Researcher: The target is a HIT domain-containing protein: MKINNCVFCDIHKLNNIFISENKNCFSILSNPSLTYGHSLVIPKRHIEKINELKEEEIISIFSEIIKLQEIILKKFKGCDIRQNYRPFIKDDYYKVSHLHFHLIPRKNEDELYQKSMIHEKTIFKFLHSEELNSIKEDIYGPTN

The starting minibinder is: MSKKLKKILRDIFRFLIEFDKKYGDEDTEVQFTISYSEGRYYVDFYLSGLSDEEEREAFKELEKLFK

Modelled complex:
Amino acid sequence: MKINNCVFCDIHKLNNIFISENKNCFSILSNPSLTYGHSLVIPKRHIEKINELKEEEIISIFSEIIKLQEIILKKFKGCDIRQNYRPFIKDDYYKVSHLHFHLIPRKNEDELYQKSMIHEKTIFKFLHSEELNSIKEDIYGPTN
Amino acid sequence: MSKKLKKILRDIFRFLIEFDKKYGDEDTEVQFTISYSEGRYYVDFYLSGLSDEEEREAFKELEKLFK
């Protein structure tokens, strides 16, 4: 089911940050971003709760997460995989109810390490299209 | 490496499914973070909106999964 006003329900509107897709999910760069190369894995169907996932959707999500982590680890020493599971809290500016999983490339002493998880809203950066295209090519381009 | 990550993800999803069954009508949340660095995986959880007893029970389940 697609939901009007959900930023993840129409993959065609996300083309400029799009990384890849498989049968039941897709991946994009996150904007706003916590670290260089912050990426998201998102089911194609609008799903808000884990128990709504079909088995084949779970397989697709795991497969895409593993794929992206392997690519990220070619260029970064670390990678966090995070999910904020809050199915009953209403959306705000930085929160989307459509289920998604974060992949967060990590470096020693990055800004996220230095500023504490409690104040992450102050670390998020909105990126311009040129920056997003550059990051996408750097991490996920064909030379990798 | 991918076998370890797949197992961790599977165990977390099992936990989240049970979490929905028990607390799905409450104003609750779970954050998990799987950190990979230098060949090792670390898993961390943050739980919010549970009573003290509910939180203790939830962390007991997590300890069983990740010990």
């Amino acid at each position: 089911m697609k939901i009007n006003n959900c930023v993840f329900c129409d993959i065609h509107k996300l083309n400029n940050i799009f990384i890849s897709e498989n049968k039941n999910c897709f991946s994009i760069l996150s904007n706003p971003s916590l670290t260089y190369g912050h990426s998201l894995v998102i089911p194609k169907r609008h799903i808000e709760k884990i128990n709504e996932l079909k088995e084949e959707e779970i397989i697709s999500i795991f497969s895409e997460i593993i794929k992206l982590q392997e690519i990220i680890l070619k260029k970064f020493k670390g990678c966090d995989i995070r999910q904020n599971y809050r199915p009953f809290i209403k959306d705000d500016y930085y929160k989307v109810s459509h289920l998604h999983f974060h992949l967060i490339p990590r470096k020693n002493e990055d800004e996220l390490y230095q500023k504490s998880m409690i104040h992450e809203k102050t670390i998020f950066k909105f990126l311009h299209s040129e920056e997003l295209n550059s990051i996408k090519e750097d991490i996920y381009g064909p030379t990798n | 490496m991918s076998k370890k990550l797949k197992k961790i993800l599977r165990d977390i999803f099992r936990f989240l499914i049970e979490f929905d069954k028990k607390y799905g009508d409450e104003d609750t949340e779970v954050q998990f973070t799987i950190s990979y660095s230098e060949g090792r995986y670390y898993v961390d959880f943050y739980l919010s909106g549970l009573s003290d007893e509910e939180e203790r029970e939830a962390f007991k389940e997590l300890e069983k999964l990740f010990k």

How do they meet?

Modeller: All structures and binding effects here are computed, not measured, and may be mistaken. The binder's first strand pairs with the target strand running from Cys79 to Tyr85 through backbone hydrogen bonds. Its first helix lays Leu5, Leu9 and Phe13 on a hydrophobic surface that includes target Ile50, Phe62, Ile66 and Ile81.

Researcher: Is binding lower or higher after Q31N+Y41I?

Modeller: Lower, in the prediction. On the binder's pairing strand, the shorter Asn31 loses target Arg82 and trades a hydrogen bond to Asn84 for one to the Tyr85 backbone. On its second strand, Ile41 lacks tyrosine's hydroxyl and loses the bond to target Gln69. Either loss could matter.

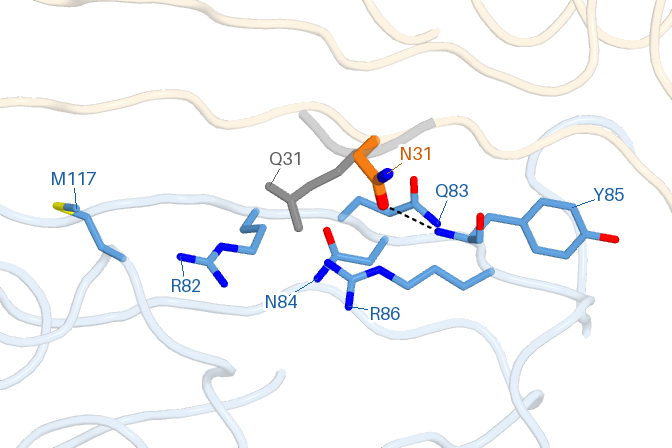
Q31N near target Arg82, Asn84 and Tyr85, with the old side chain gray, the new one orange and target residues blue. In every panel, a dashed line is a polar contact in that particular model; the discussion ignores those that don't recur across predictions.

Researcher: Does E29L+Q31L improve or worsen binding?

Modeller: It is predicted to worsen it. Both strand positions keep a contact, Leu29 with target Arg86 and Leu31 with Asn84, but the hydrogen bond to Asn84 and the Arg82 contact disappear. Leucines may be a poor match for these polar neighbours.

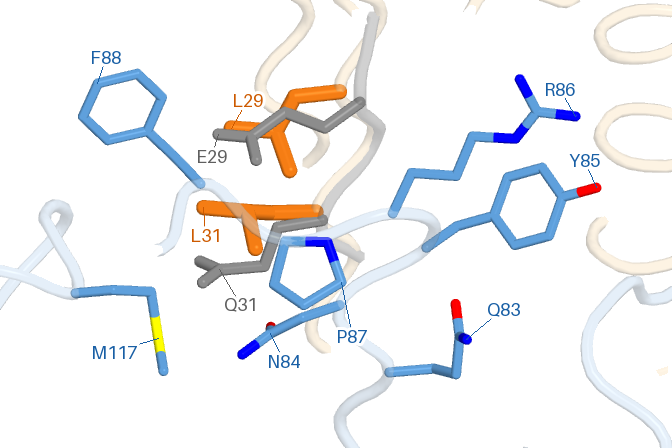
E29L+Q31L beside target Asn84, Tyr85 and Arg86.

Researcher: How does binding shift, if at all, with L5D+L16V?

Modeller: Predicted binding shifts downward. In the binder's first helix, charged Asp5 gives up leucine's contacts with target Ile66 and Ile81, while the smaller Val16 hardly reaches target Ile50. Reduced hydrophobic contact is a plausible cause.

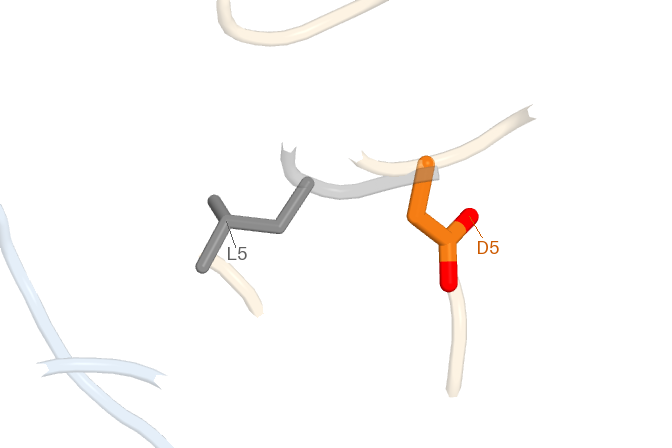
L5D, with the old binder laid onto the new pose and no target residue close enough to draw.

Researcher: Is binding lower or higher with L9H+D20Y?

Modeller: Far lower, as modelled. These helix positions originally rest on the target, Leu9 against Phe62 and Ile65, and Asp20 against Tyr85. Polar histidine may suit the hydrophobic patch poorly, but this candidate cannot be placed reliably, so its contacts are unknown.

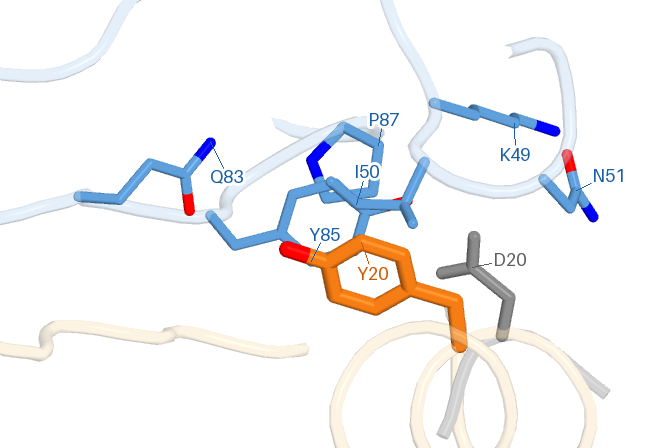
D20Y laid onto the earlier design's pose, near target Lys49, Asn51 and Tyr85.

Researcher: Does Q31Y+S37Y improve or worsen binding?

Modeller: Neither; the prediction looks neutral. Along the binder strand, Tyr31 loses the hydrogen bond to target Asn84 but lies against Asn84 and Tyr85. Ser37 only grazes target Lys77, whereas Tyr37 hydrogen-bonds to Asn108. Gains and losses may cancel, and neither mutation is kept.

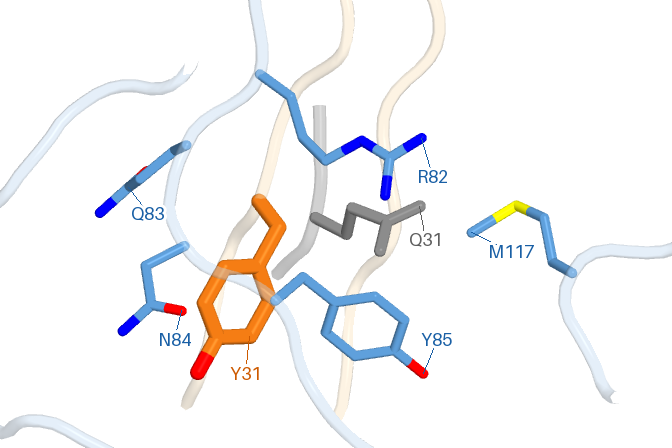
Q31Y beside target Arg82, Asn84 and Tyr85.

Researcher: Does binding shift with T28S+E61Y?

Modeller: It shows essentially no predicted shift. Binder position 28 only brushes the target around Arg86 with either small side chain, and position 61, in the second helix, has no lasting contact before or after.

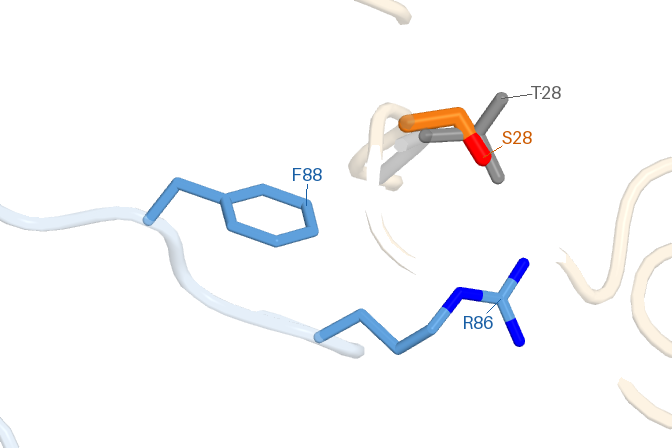
T28S near target Arg86 and Phe88.

Researcher: Is binding lower or higher after L5D+Y23F?

Modeller: It is computed to be lower. Binder Asp5 again loses target Ile66 and Ile81, and binder Leu16 leaves Ile50. Helix position 23 has no steady contact either way. A new salt bridge from binder Lys6 to target Glu70 apparently does not compensate.

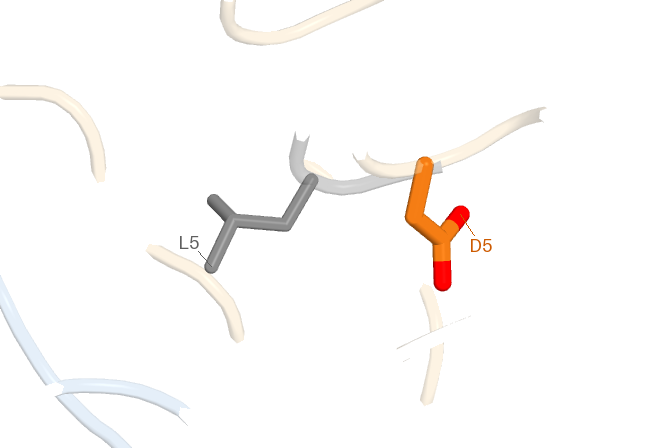
L5D, with the old binder overlaid on the new pose and no target residue within drawing range.

Researcher: Can you tell me whether L5D+L16I improves or worsens binding?

Modeller: Neither; predicted binding is about the same. Binder Asp5 still loses its contacts and Ile16 scarcely reaches target Ile50, but binder Leu9 picks up Ile66, and the Lys6 salt bridge appears again. The contacts don't clearly explain why Asp5 is tolerated here. The starting sequence remains the best design so far.

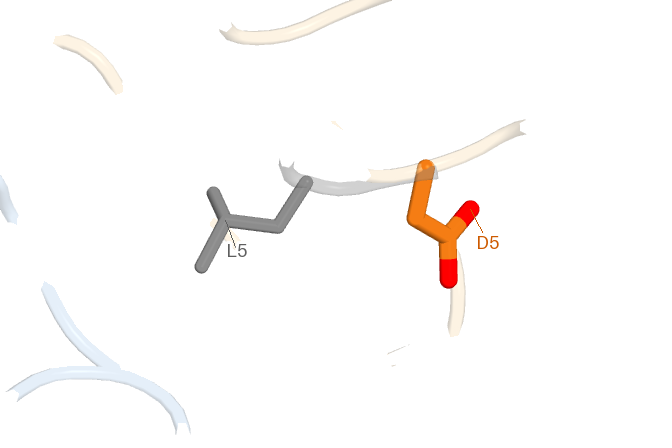
L5D, with the old binder placed on this candidate's pose and no target residue near enough to show.

Researcher: How does binding shift, if at all, with K21R+D27Y?

Modeller: It shifts upward in the prediction, making this the best design so far, and both mutations carry forward. Binder helix position 21 has no steady target contact before or after, and loop position 27 merely loses a faint touch on target Ile89. The contacts don't explain the gain.

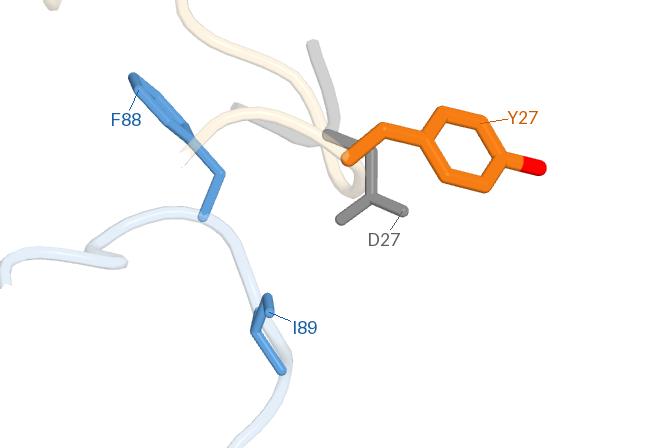
D27Y near target Phe88 and Ile89.

Researcher: From that design, is binding lower or higher after L5I+Y36L?

Modeller: Lower, by prediction. Binder Ile5 retains target Ile66 and Ile81. Binder Leu36 still meets target Leu73 but loses the backbone hydrogen bond to Cys79. Tyrosine may hold that end of the strand in a better pairing position, though its effect is not isolated.

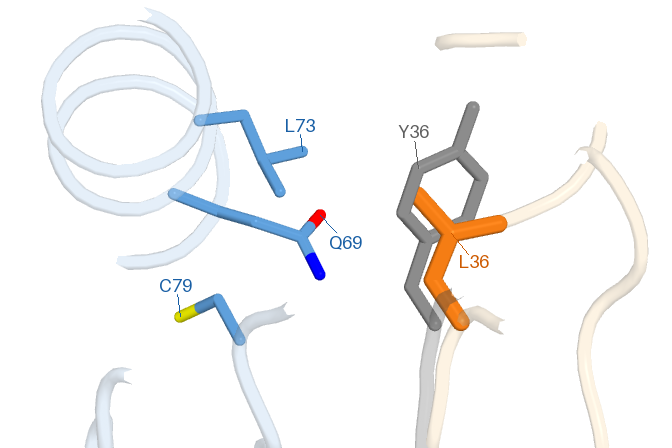
Y36L beside target Gln69, Leu73 and Cys79.

Researcher: Does E26P+E38D improve or worsen binding?

Modeller: It improves predicted binding, and both mutations join the best design so far. These binder loop positions lose only glancing contacts, 26 with target Phe88 and Ile89, and 38 with Lys77. Meanwhile, binder Asp20 and Asp25 gain salt bridges to target Lys49, and Asp25 hydrogen-bonds to Tyr85, although Leu16 leaves target Ile50. Proline restricts the backbone and may orient the nearby aspartates, but either mutation could be responsible.

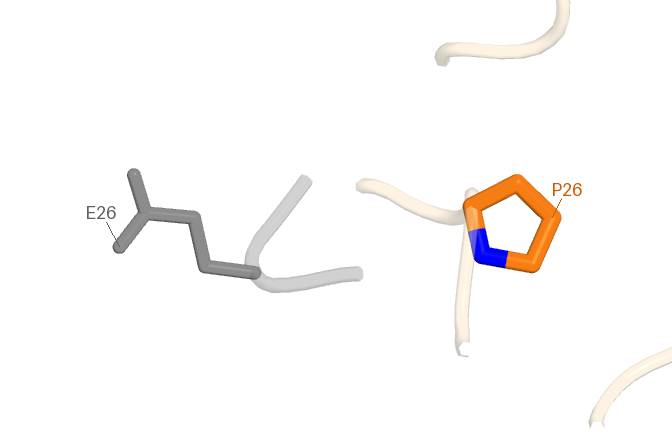
E26P, with the old binder laid onto the new pose and no target residue close enough to draw.

Researcher: How does binding respond to L9I+L47E?

Modeller: It shifts sharply downward in the prediction, leaving no dependable pose. Isoleucine branches nearer the backbone and might disturb binder Leu9's fit against target Phe62 and Ile65. Leu47, on the binder's second strand, has no steady target contact, so a charge there might instead upset the fold.

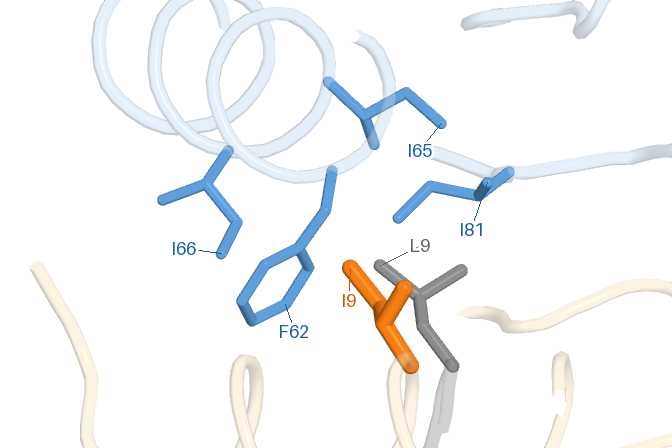
L9I among target Phe62, Ile65, Ile66 and Ile81.

Researcher: Is binding lower or higher after R10K+Q31N?

Modeller: Lower, as computed. In the binder helix, Lys10 rests on target Phe62, which arginine only skims. However, binder Asn31 again redirects its hydrogen bond from target Asn84 to the Tyr85 backbone, and binder Asp25 loses Lys49 and Tyr85. Those polar losses may outweigh the added packing.

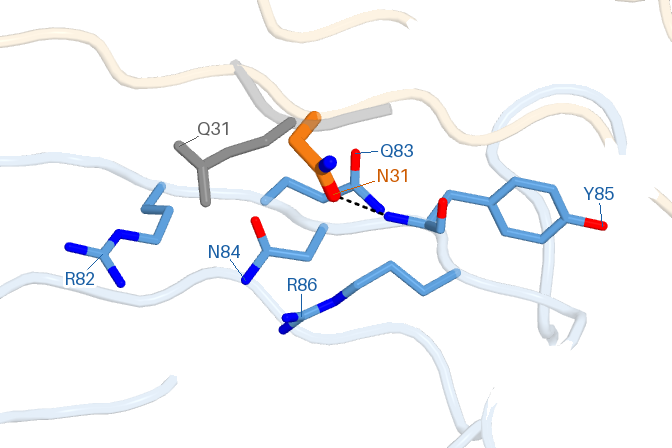
Q31N alongside target Arg82 through Arg86.

Researcher: Does L9K+Q31N improve or worsen binding?

Modeller: It is predicted to worsen it greatly. Binder Lys9 keeps target Phe62, exchanges Ile65 for Ile66 and hydrogen-bonds to Gln69, while binder Leu5 loses both its hydrophobic partners. Asn31 makes the same swap as before. A charge in this nonpolar patch probably unsettles the helix packing.

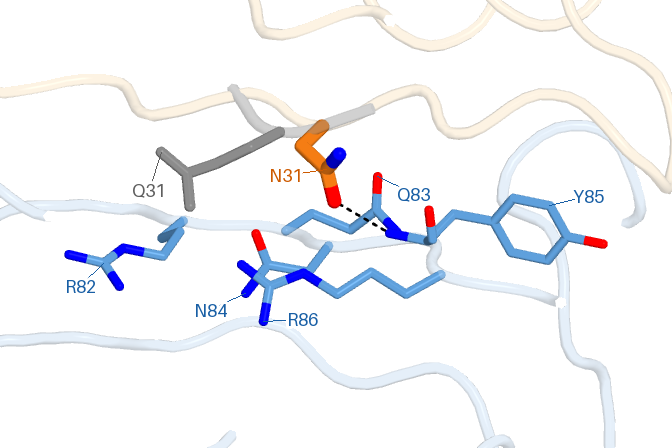
Q31N near target Arg82, Asn84 and Tyr85.

Researcher: How does binding shift, if at all, with Q31N+R56E?

Modeller: Modelled binding shifts downward. Position 56, in the binder's second helix, makes no lasting target contact with either charge. Asn31 repeats its swap, and binder Asp25 again loses target Lys49 and Tyr85. Every candidate with Q31N fares worse, suggesting that glutamine's extra reach helps, although the mutation never appears alone.

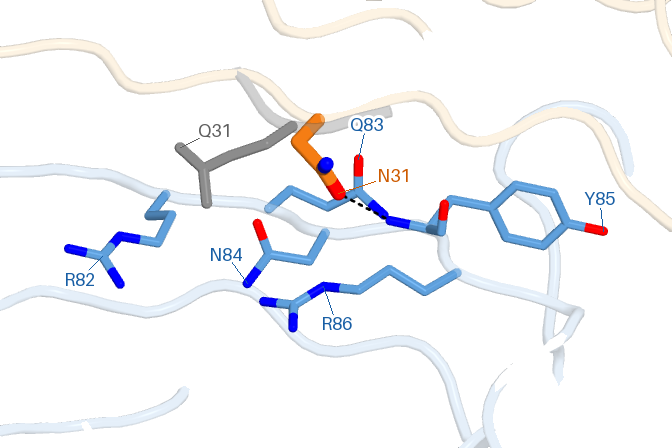
Q31N with target Gln83, Asn84 and Tyr85 nearby.

Researcher: Is binding lower or higher after F15Y+E55V?

Modeller: Much lower, in the prediction. Neither position, one in each binder helix, steadily contacts the target before or after. Yet binder Leu5 loses target Ile66 and Ile81, and Leu9 moves onto them from Ile65. Altered packing within the binder could be responsible, but the contacts don't account for so large a drop.

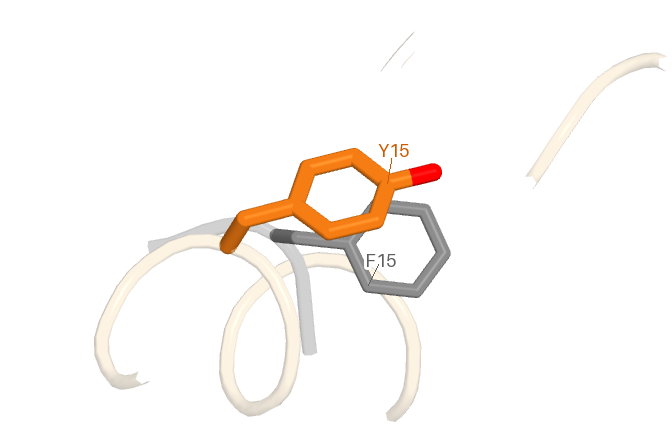
F15Y, with the old binder overlaid on the new pose and no target residue near enough to draw.

Researcher: Which design is best overall?

Modeller: The one carrying K21R+E26P+D27Y+E38D, predicted to bind far better than the start, with a confidently modelled interface: MSKKLKKILRDIFRFLIEFDRKYGDPYTEVQFTISYSDGRYYVDFYLSGLSDEEEREAFKELEKLFK

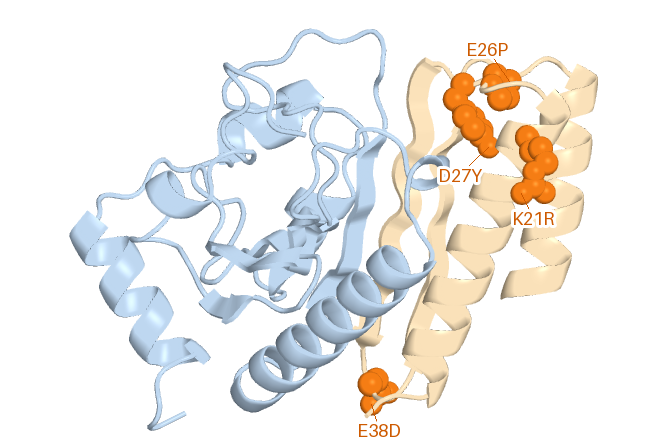
The final complex, with the target pale blue, the binder pale orange and side chains that differ from the start as orange spheres.

Researcher: What does this target want from a binder?

Modeller: The predictions favor a paired strand beside a hydrophobic helix face. Binder Val30, Phe32, Ile34 and Tyr36 make backbone bonds to target Tyr85, Gln83, Ile81 and Cys79. Binder Leu5, Leu9, Phe13 and Ile17 cover the target's nonpolar surface around Ile50, Phe62 and Ile66.

Around these, the favored design uses polar side chains: Gln31 for target Asn84, Ser35 for Asp80, Tyr41 for Gln69, and acidic Asp20 and Asp25 for Lys49. Its predicted gains come from peripheral mutations, mostly in loops, that leave the central contacts in place.

Because the mutations come in pairs, the cautions are tentative. The predictions argue against replacing binder Leu9 or Tyr36, against asparagine or leucine at 31, where tyrosine appears tolerated, and usually against aspartate at 5. They also suggest care at positions such as 15, 47 and 55, which may support the interface without steadily touching the target.